Side-chain replacements in a minibinder directed at a Rhizobium DUF4304 protein

A loop tryptophan was the most distinctive residue of the site examined on the target, a DUF4304 domain-containing protein from an unclassified Rhizobium. All structures and binding outcomes described here were computed by a predictive model, not measured.

Target sequence, possibly one domain of the protein: MTADRDIVLDAVTEEARANGYKPVGKVYFYKEHPEVICVLNLQRSAWGPQHYLNAGVTFTRLATSKRPKFSGLHILWRADSLVLGERKSALSKALDLEVAMNDAERHRAIREETFRHAFAHLAECANEAKSLELAERIGAAVKQAVFAHKETENADSH

Starting 78-residue minibinder: SIPPQDIGKTPEQIAESARLADRLYREIDRAETIEQLEALGAETRALVAEGRVLYATGDQVASEIGETIEELREELAQ

Computed backbone of the complex, before any changes:
Amino acid sequence: MTADRDIVLDAVTEEARANGYKPVGKVYFYKEHPEVICVLNLQRSAWGPQHYLNAGVTFTRLATSKRPKFSGLHILWRADSLVLGERKSALSKALDLEVAMNDAERHRAIREETFRHAFAHLAECANEAKSLELAERIGAAVKQAVFAHKETENADSH
Amino acid sequence: SIPPQDIGKTPEQIAESARLADRLYREIDRAETIEQLEALGAETRALVAEGRVLYATGDQVASEIGETIEELREELAQ
Repeated sequence: MTADRDIVLDAVTEEARANGYKPVGKVYFYKEHPEVICVLNLQRSAWGPQHYLNAGVTFTRLATSKRPKFSGLHILWRADSLVLGERKSALSKALDLEVAMNDAERHRAIREETFRHAFAHLAECANEAKSLELAERIGAAVKQAVFAHKETENADSH
Repeated sequence: SIPPQDIGKTPEQIAESARLADRLYREIDRAETIEQLEALGAETRALVAEGRVLYATGDQVASEIGETIEELREELAQ
């Protein structure tokens, strides 16, 4: 069992490291900024040989952990679903081991598409304001909590 | 792609599924043992089978449980 290679995880890990992300555990990758923590998560499906890439941002002023997991993301999108108008994206196909593809082709597709649909967008998320601008542009999910704390934060600063 | 089991769910079913998922995630965060995580996995599967949690949502929760169990097993083996 320990001899099995996870080609999807390997490709995602290599691309994450190339973008300055730190792996923590197996399936979480982090890059920290003063106001935000940028996160990539490889979801290994419980239902089959499929995988999903969850990308998002946690605002440090709201964070309960320095290593937020999926439920702790304040902005969230699924990188494999960003391609509008397609039922199954190139990234989604490469992440699905039932789709026929040789290892080199799959590795290359995962790295290229993970950059294009996750890390390129995450690179814009250097602070709260830029993260919210991105979220609006790509239609990412945003938790209400990011908006309610600005008034409380100002009151507490004195 | 939408799993066949999730086609035709009402807004009310989707909302209930989201509330149950939020609770399951809180329980995962509080779990301290593999036995607790395995019980959460069984509950997640039951809720999906009952149609109370969406199939896609259950996949997310079950995946996180599995990853958490793996992490804890590796920690205990050291």

The binder engaged the target mainly through helix 3. Binder Tyr55 and Asp59 met the target loop bearing Ser45, Ala46 and Trp47, while Gln60, Ser63 and Glu64 faced the neighbouring strands. Further along, binder Glu67, Glu70, Glu71 and Glu74 formed salt bridges in a basic region comprising target Lys26, Arg44 and Lys69. From helix 1, binder Tyr25 rested against target Phe70 and Ser71. Each mutant was compared with the parent sequence, meaning the best design at that stage.

(1) With E70F, predicted binding weakened sharply. Binder Glu70 had formed salt bridges with target Lys26 and Arg44, whereas the phenylalanine only lay against Lys26. The bridges from binder Glu67 and Glu74 also disappeared. Losing this charged network probably outweighed a new contact between binder Ser63 and target Gln43.

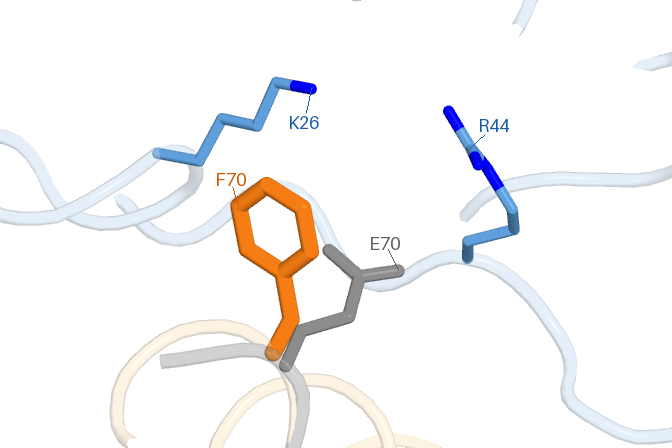
E70F beside target Lys26 and Arg44, with the old side chain in gray, the new one in orange and target residues in blue. Dashes in these pictures mark polar contacts in a single prediction; the text counts only contacts that most of the models share.

(2) Modelled binding of the target after Y25R and E74L deteriorated greatly. Binder Arg25 still reached target Phe70 but not Ser71, and Leu74 gave up the salt bridge to target Lys26 without finding another partner. The pose shifted, separating binder Glu64 from target Tyr28 and binder Glu67 from target Val27. Either replacement could have been responsible.

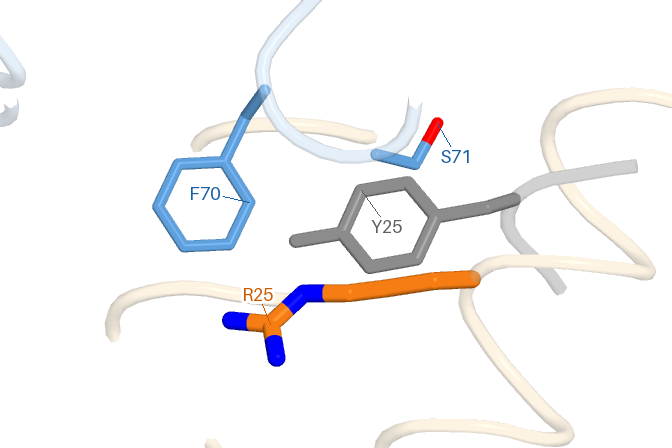
Y25R with target Phe70 and Ser71.

(3) The Y25H/E67Q mutant looked like a large step backward in the prediction. Binder His25 preserved the tyrosine's contacts. Gln67 stayed against target Val27 but, being neutral, could not form the salt bridge to Arg44, and binder Glu70 lost its bridge to target Lys26. Weaker charge pairing was a plausible cause, although a contribution from His25 could not be excluded.

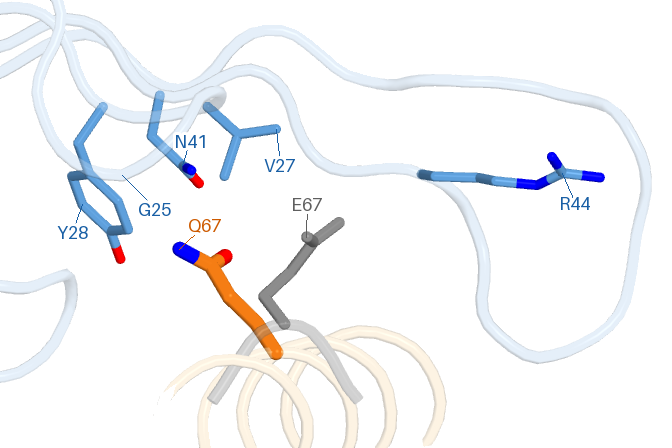
E67Q among target Gly25, Val27, Tyr28, Asn41 and Arg44.

(4) With D29S and E70Y, computed binding weakened. Binder Asp29 had only grazed target Ser71, and the serine made no lasting contact. Tyr70 lay against target Lys26, and the same salt bridges vanished as in mutant 1. New contacts, including binder Arg45 with target Trp47 and a hydrogen bond from binder Asp59 to target Tyr52, apparently did not compensate.

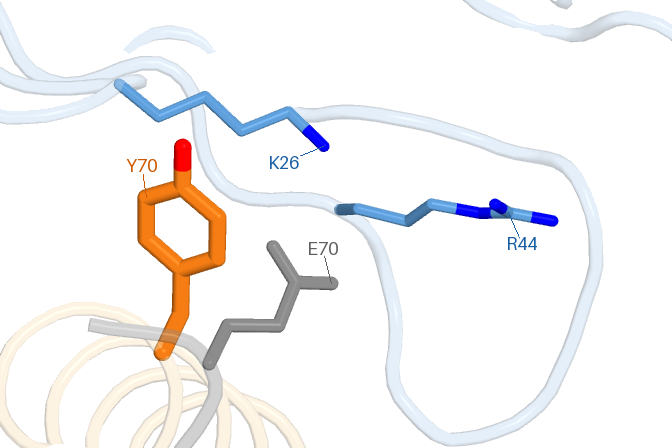
E70Y with target Lys26 and Arg44.

(5) Predicted binding after A62L and T68A improved. Binder Ala62 had scarcely reached target Ala46, whereas the longer leucine nestled against both Ala46 and Trp47. Ala68 gave up only a marginal contact with target Lys69. Added hydrophobic packing at the tryptophan loop was the likely explanation, though neither replacement was tested alone. Both entered the parent sequence.

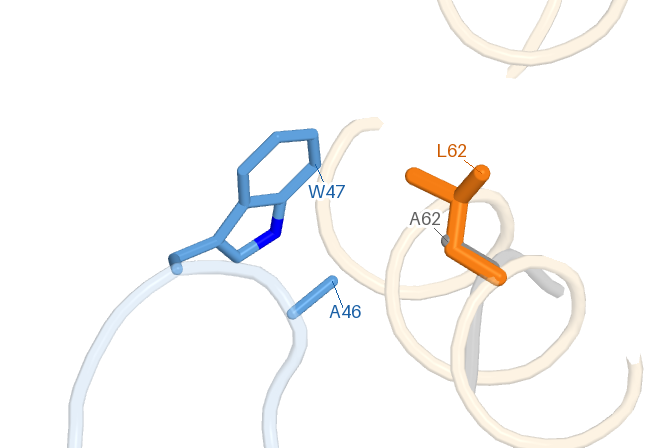
A62L with target Ala46 and Trp47.

(6) The Q60R/E67F mutant was predicted to be a major setback. Binder Arg60 retained the glutamine's contacts with target Gln43 and Phe70, and Phe67 extended beyond target Val27 to Lys26 and Arg44. Further contacts appeared, including a salt bridge from binder Asp29 to target Lys69, so contacts alone did not explain the result. Both replacements made the binder less negative, which may have been unfavorable beside a basic surface.

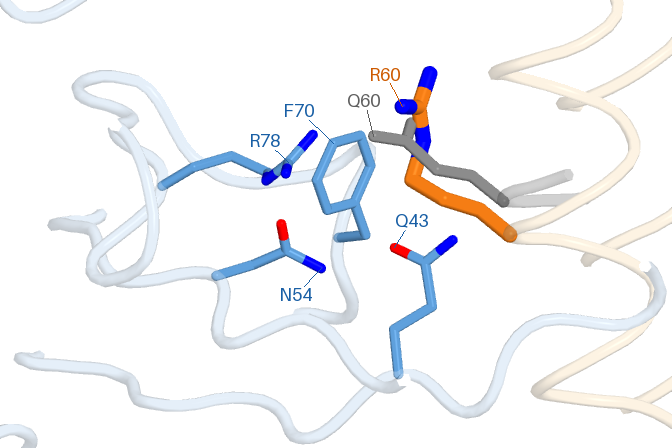
Q60R with target Gln43, Asn54, Phe70 and Arg78.

(7) With G41A and E70F, modelled binding improved, and both replacements were carried forward. Binder position 41, in helix 2, engaged the target neither before nor after, although alanine generally stabilizes helices better than glycine. Phe70 lay against target Gly25 and Lys26, while binder Glu67 gained a hydrogen bond to the Lys26 backbone and packing with Lys26 and Tyr28. Unlike in mutant 1, Glu70 had no persistent target partner in this parent sequence, so removing it may have cost little. The share due to G41A was unresolved.

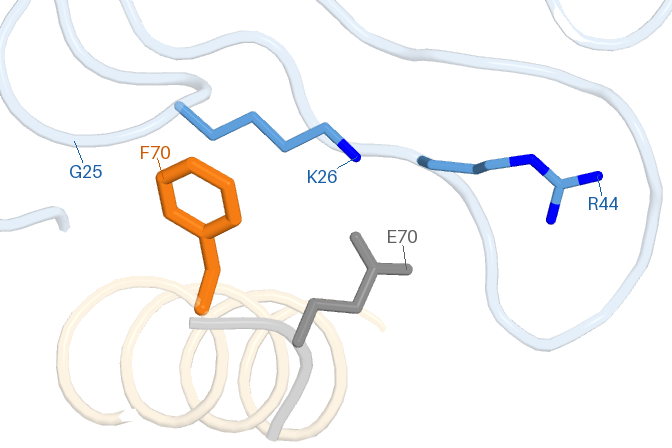
E70F with target Gly25, Lys26 and Arg44.

(8) Computed binding of the target after E71Y deteriorated markedly. The tyrosine exchanged binder Glu71's salt bridge with target Lys69 for packing against Val24 and Gly25 and a hydrogen bond to the Val24 backbone. Binder Glu67 also lost its hold on target Lys26. The charge pair seemed to be worth more than the aromatic contacts, perhaps because it kept this end of helix 3 in place.

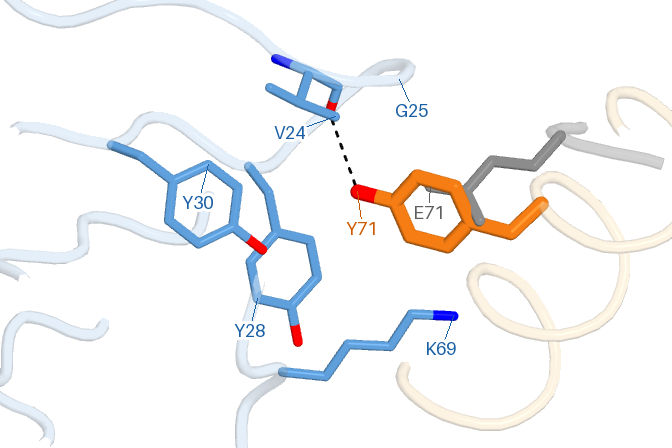
E71Y with target Val24, Gly25, Tyr28, Tyr30 and Lys69.

(9) The S1L/E64A mutant looked like a severe loss in the model, which could not place it reliably on the target. Binder Ser1 had merely brushed target Ser81, whereas Glu64 had hydrogen-bonded to target Tyr28 and lain against Tyr28 and Phe70. Alanine has neither that reach nor a polar tip, making E64A the more likely cause.

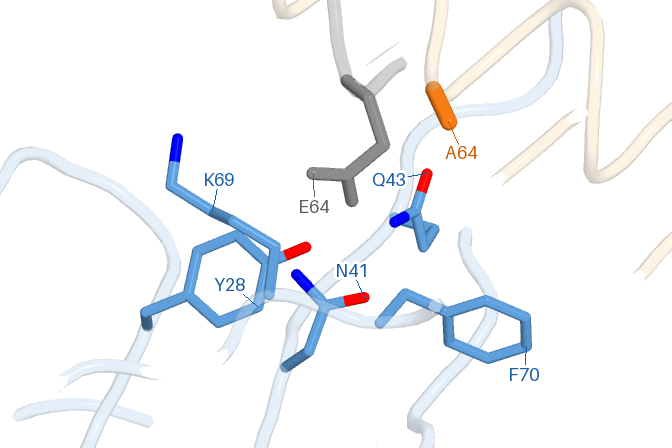
E64A with target Tyr28, Asn41, Gln43, Lys69 and Phe70.

(10) With G66E, predicted binding improved, and the glutamate joined the parent sequence. Neither residue at binder position 66 made a sustained contact with the target, leaving the gain unexplained by contacts. Replacing glycine may have stiffened helix 3, or the added negative charge may have complemented the basic site from a distance.

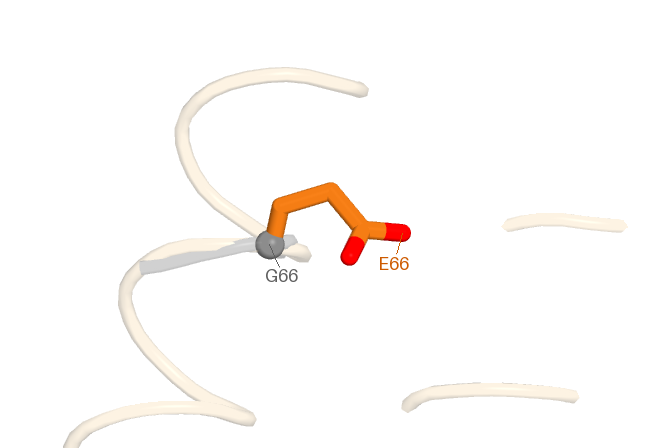
G66E, with no target residue close enough to be drawn.

(11) Modelled binding after D59N and F70Y deteriorated. Binder Asn59 kept the aspartate's hydrogen bonds to target Ser45 and the Ala46 backbone, along with its packing on Ser45 and Trp47. Tyr70 likewise stayed against target Gly25 and Lys26, and binder Gln60 gained a hydrogen bond to target Gln43. The contacts thus offered no explanation; the lost charge or the added hydroxyl could have mattered.

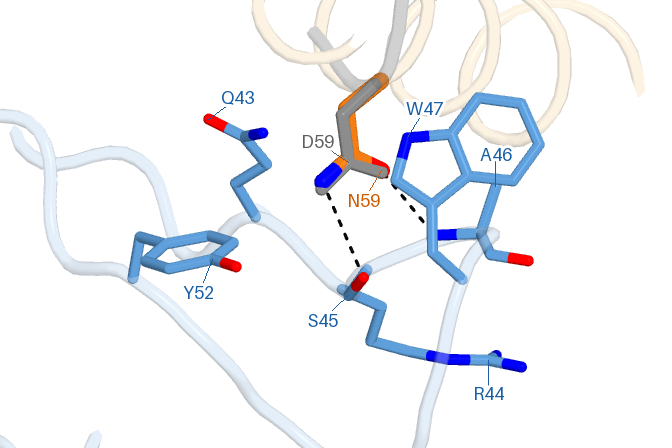
D59N with target Gln43, Arg44, Ser45, Ala46, Trp47 and Tyr52.

(12) The L62F/F70L mutant appeared far poorer in the prediction and had no dependable binding arrangement. Phenylalanine may have been too bulky for the place binder Leu62 occupied beside target Ala46 and Trp47. Alternatively, leucine may have covered target Gly25 and Lys26 less well than the flat ring of binder Phe70.

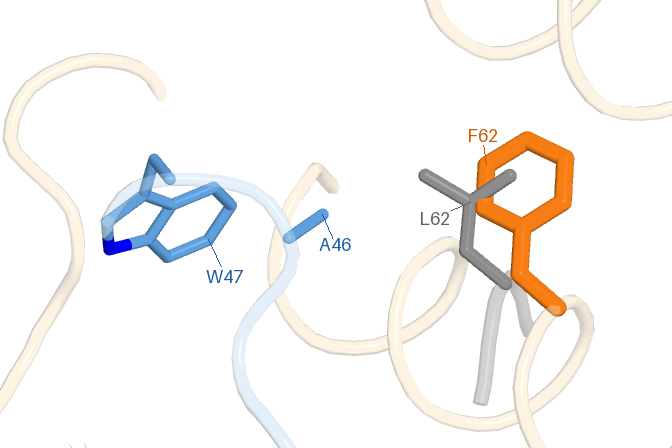
L62F with target Ala46 and Trp47.

(13) With D59L, computed binding weakened drastically, and the position of the binder became uncertain. Leucine resembles aspartate in shape but cannot accept the hydrogen bonds that binder Asp59 made with target Ser45 and the Ala46 backbone. This single replacement suggested that the loop needed a polar partner here.

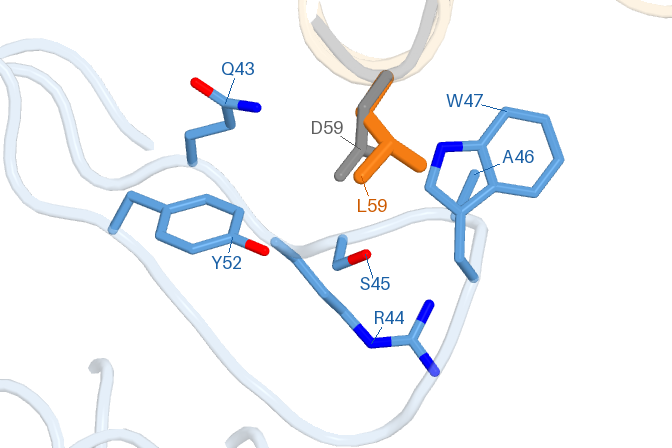
D59L laid onto the earlier design's pose, with target Ser45, Ala46, Trp47 and their neighbours.

(14) Predicted binding of the target after D59E deteriorated steeply, again without a trustworthy model of the complex. Glutamate kept the charge of binder Asp59 but added a methylene group, probably carrying the carboxylate beyond its partners on target Ser45 and Ala46. Charge alone did not appear sufficient.

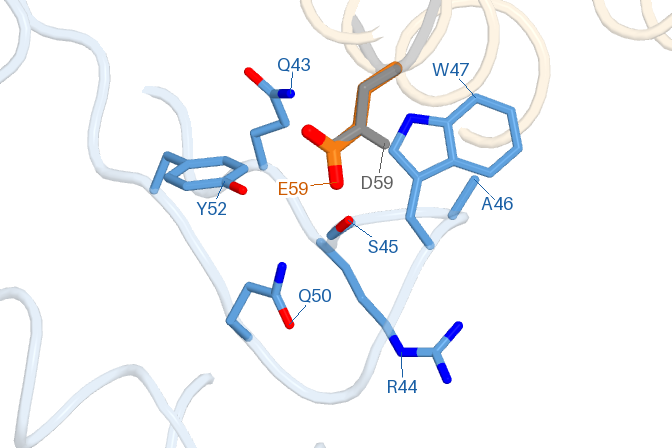
D59E laid onto the earlier design's pose, with target Ser45, Ala46, Trp47, Gln50 and their neighbours.

(15) The Y55V/F70R mutant looked like a long step backward in the model and could not be docked with certainty. Binder Tyr55 had lain against target Trp47 and made a backbone hydrogen bond with it. Valine offered much less surface for the indole, while binder Arg70 would have brought positive charge next to target Lys26. Either could have undermined the interface.

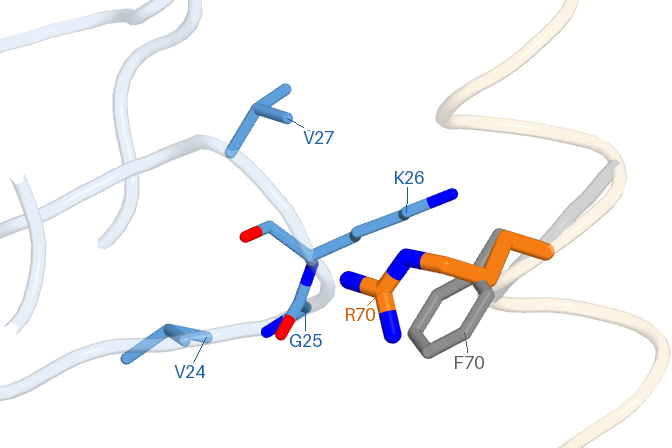
F70R laid onto the earlier design's pose, with target Val24, Gly25, Lys26 and Val27.

(16) With Y55V and E67D, modelled binding weakened greatly, and no credible placement emerged. Besides losing the ring beside target Trp47, this mutant shortened binder Glu67, which had hydrogen-bonded to the target Lys26 backbone and lain along Lys26, Val27 and Tyr28. Aspartate may have fallen short of these partners, but Y55V, shared with mutant 15, could have sufficed for the loss.

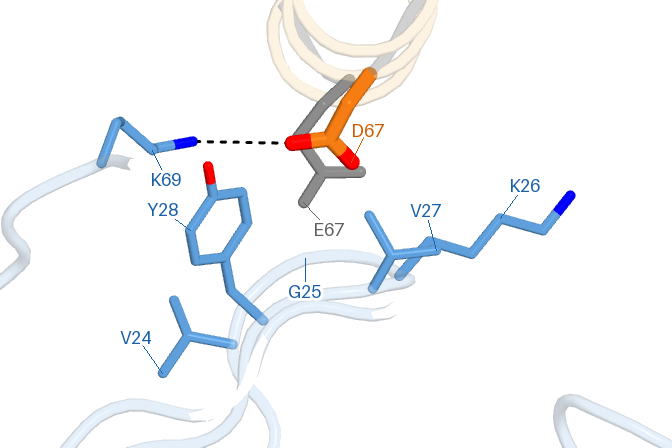
E67D with target Val24, Gly25, Lys26, Val27, Tyr28 and Lys69.

(17) Computed binding after G58A and D59R deteriorated severely, leaving the binding mode undetermined. Binder Gly58 had been at the edge of target Trp47, where a methyl group might have caused crowding. More probably, the long, positive arginine could not reproduce binder Asp59's hydrogen bonds to the target loop, consistent with the other replacements at this position.

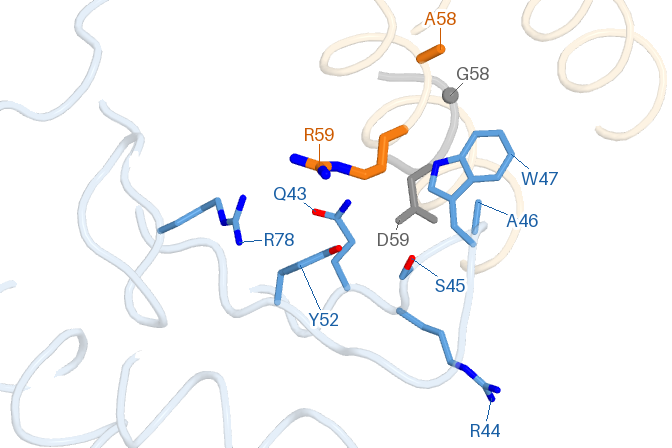
D59R and G58A with target Ser45, Ala46, Trp47, Arg78 and their neighbours.

(18) The Y55R/E67G mutant was predicted to be much weaker, with no well-defined place on the target. Arginine displaced the binder's aromatic partner for target Trp47. Glycine removed the side chain that had spanned target Lys26 to Tyr28 and may also have loosened helix 3. The two effects could not be separated.

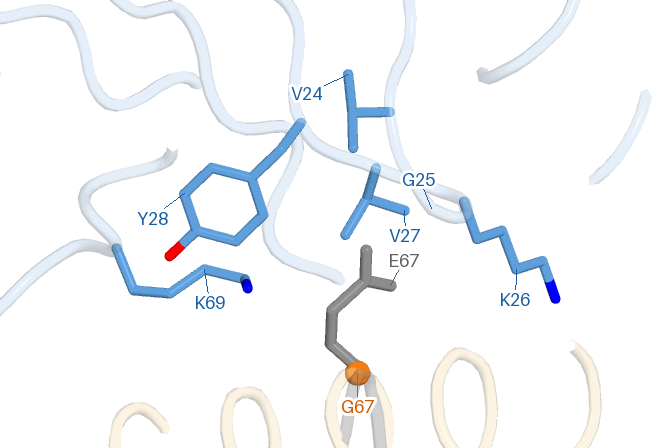
E67G laid onto the earlier design's pose, with target Val24, Gly25, Lys26, Val27, Tyr28 and Lys69.

The best design overall was mutant 10, which carried G41A, A62L, G66E, T68A and E70F. Its interface was modelled with confidence, and it was predicted to bind far better than the starting design.

Final sequence: SIPPQDIGKTPEQIAESARLADRLYREIDRAETIEQLEALAAETRALVAEGRVLYATGDQVLSEIEEAIFELREELAQ

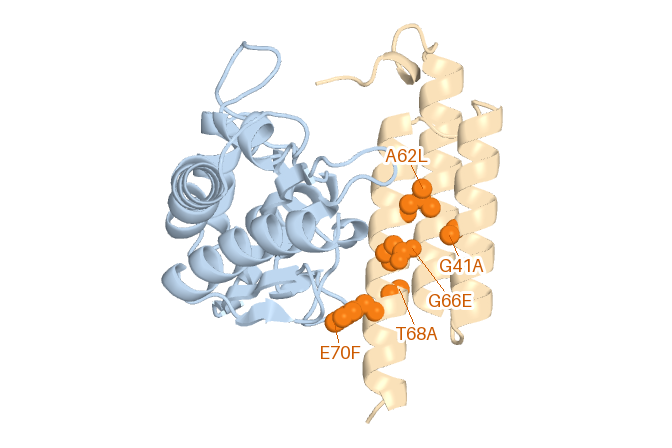
The whole final complex, with the target in pale blue, the binder in pale orange and side chains that differ from the start as orange spheres.

Taken together, the predictions favored a binder whose helix 3 held both the tryptophan loop and the basic region. At the loop, the clearest preference was for binder Asp59, a short acidic side chain hydrogen-bonding to target Ser45 and Ala46. Around target Trp47, the best design placed aromatic Tyr55 and aliphatic Leu62, supported by Val48 from helix 2. In the middle of the site, it kept polar Gln60 against target Gln43, Asn54 and Phe70, Glu64 bonded to target Tyr28, and Tyr25 beside target Ser71.

In the basic region, the predictions favored long acidic side chains, with binder Glu67 along target Lys26 to Tyr28 and Glu71 paired with target Lys69. Phenylalanine at binder position 70 suited target Gly25 and Lys26, but only in a background where the glutamate there was no longer engaged. Glutamate was also preferred to glycine at binder position 66, outside the direct contacts. The predictions argued against lengthening Asp59 or making it nonpolar, and against trading working salt bridges for aromatic contacts. On the weaker evidence of paired replacements, they also disfavored introducing arginine at the interface, shortening Glu64 or Glu67, and removing the ring of Tyr55.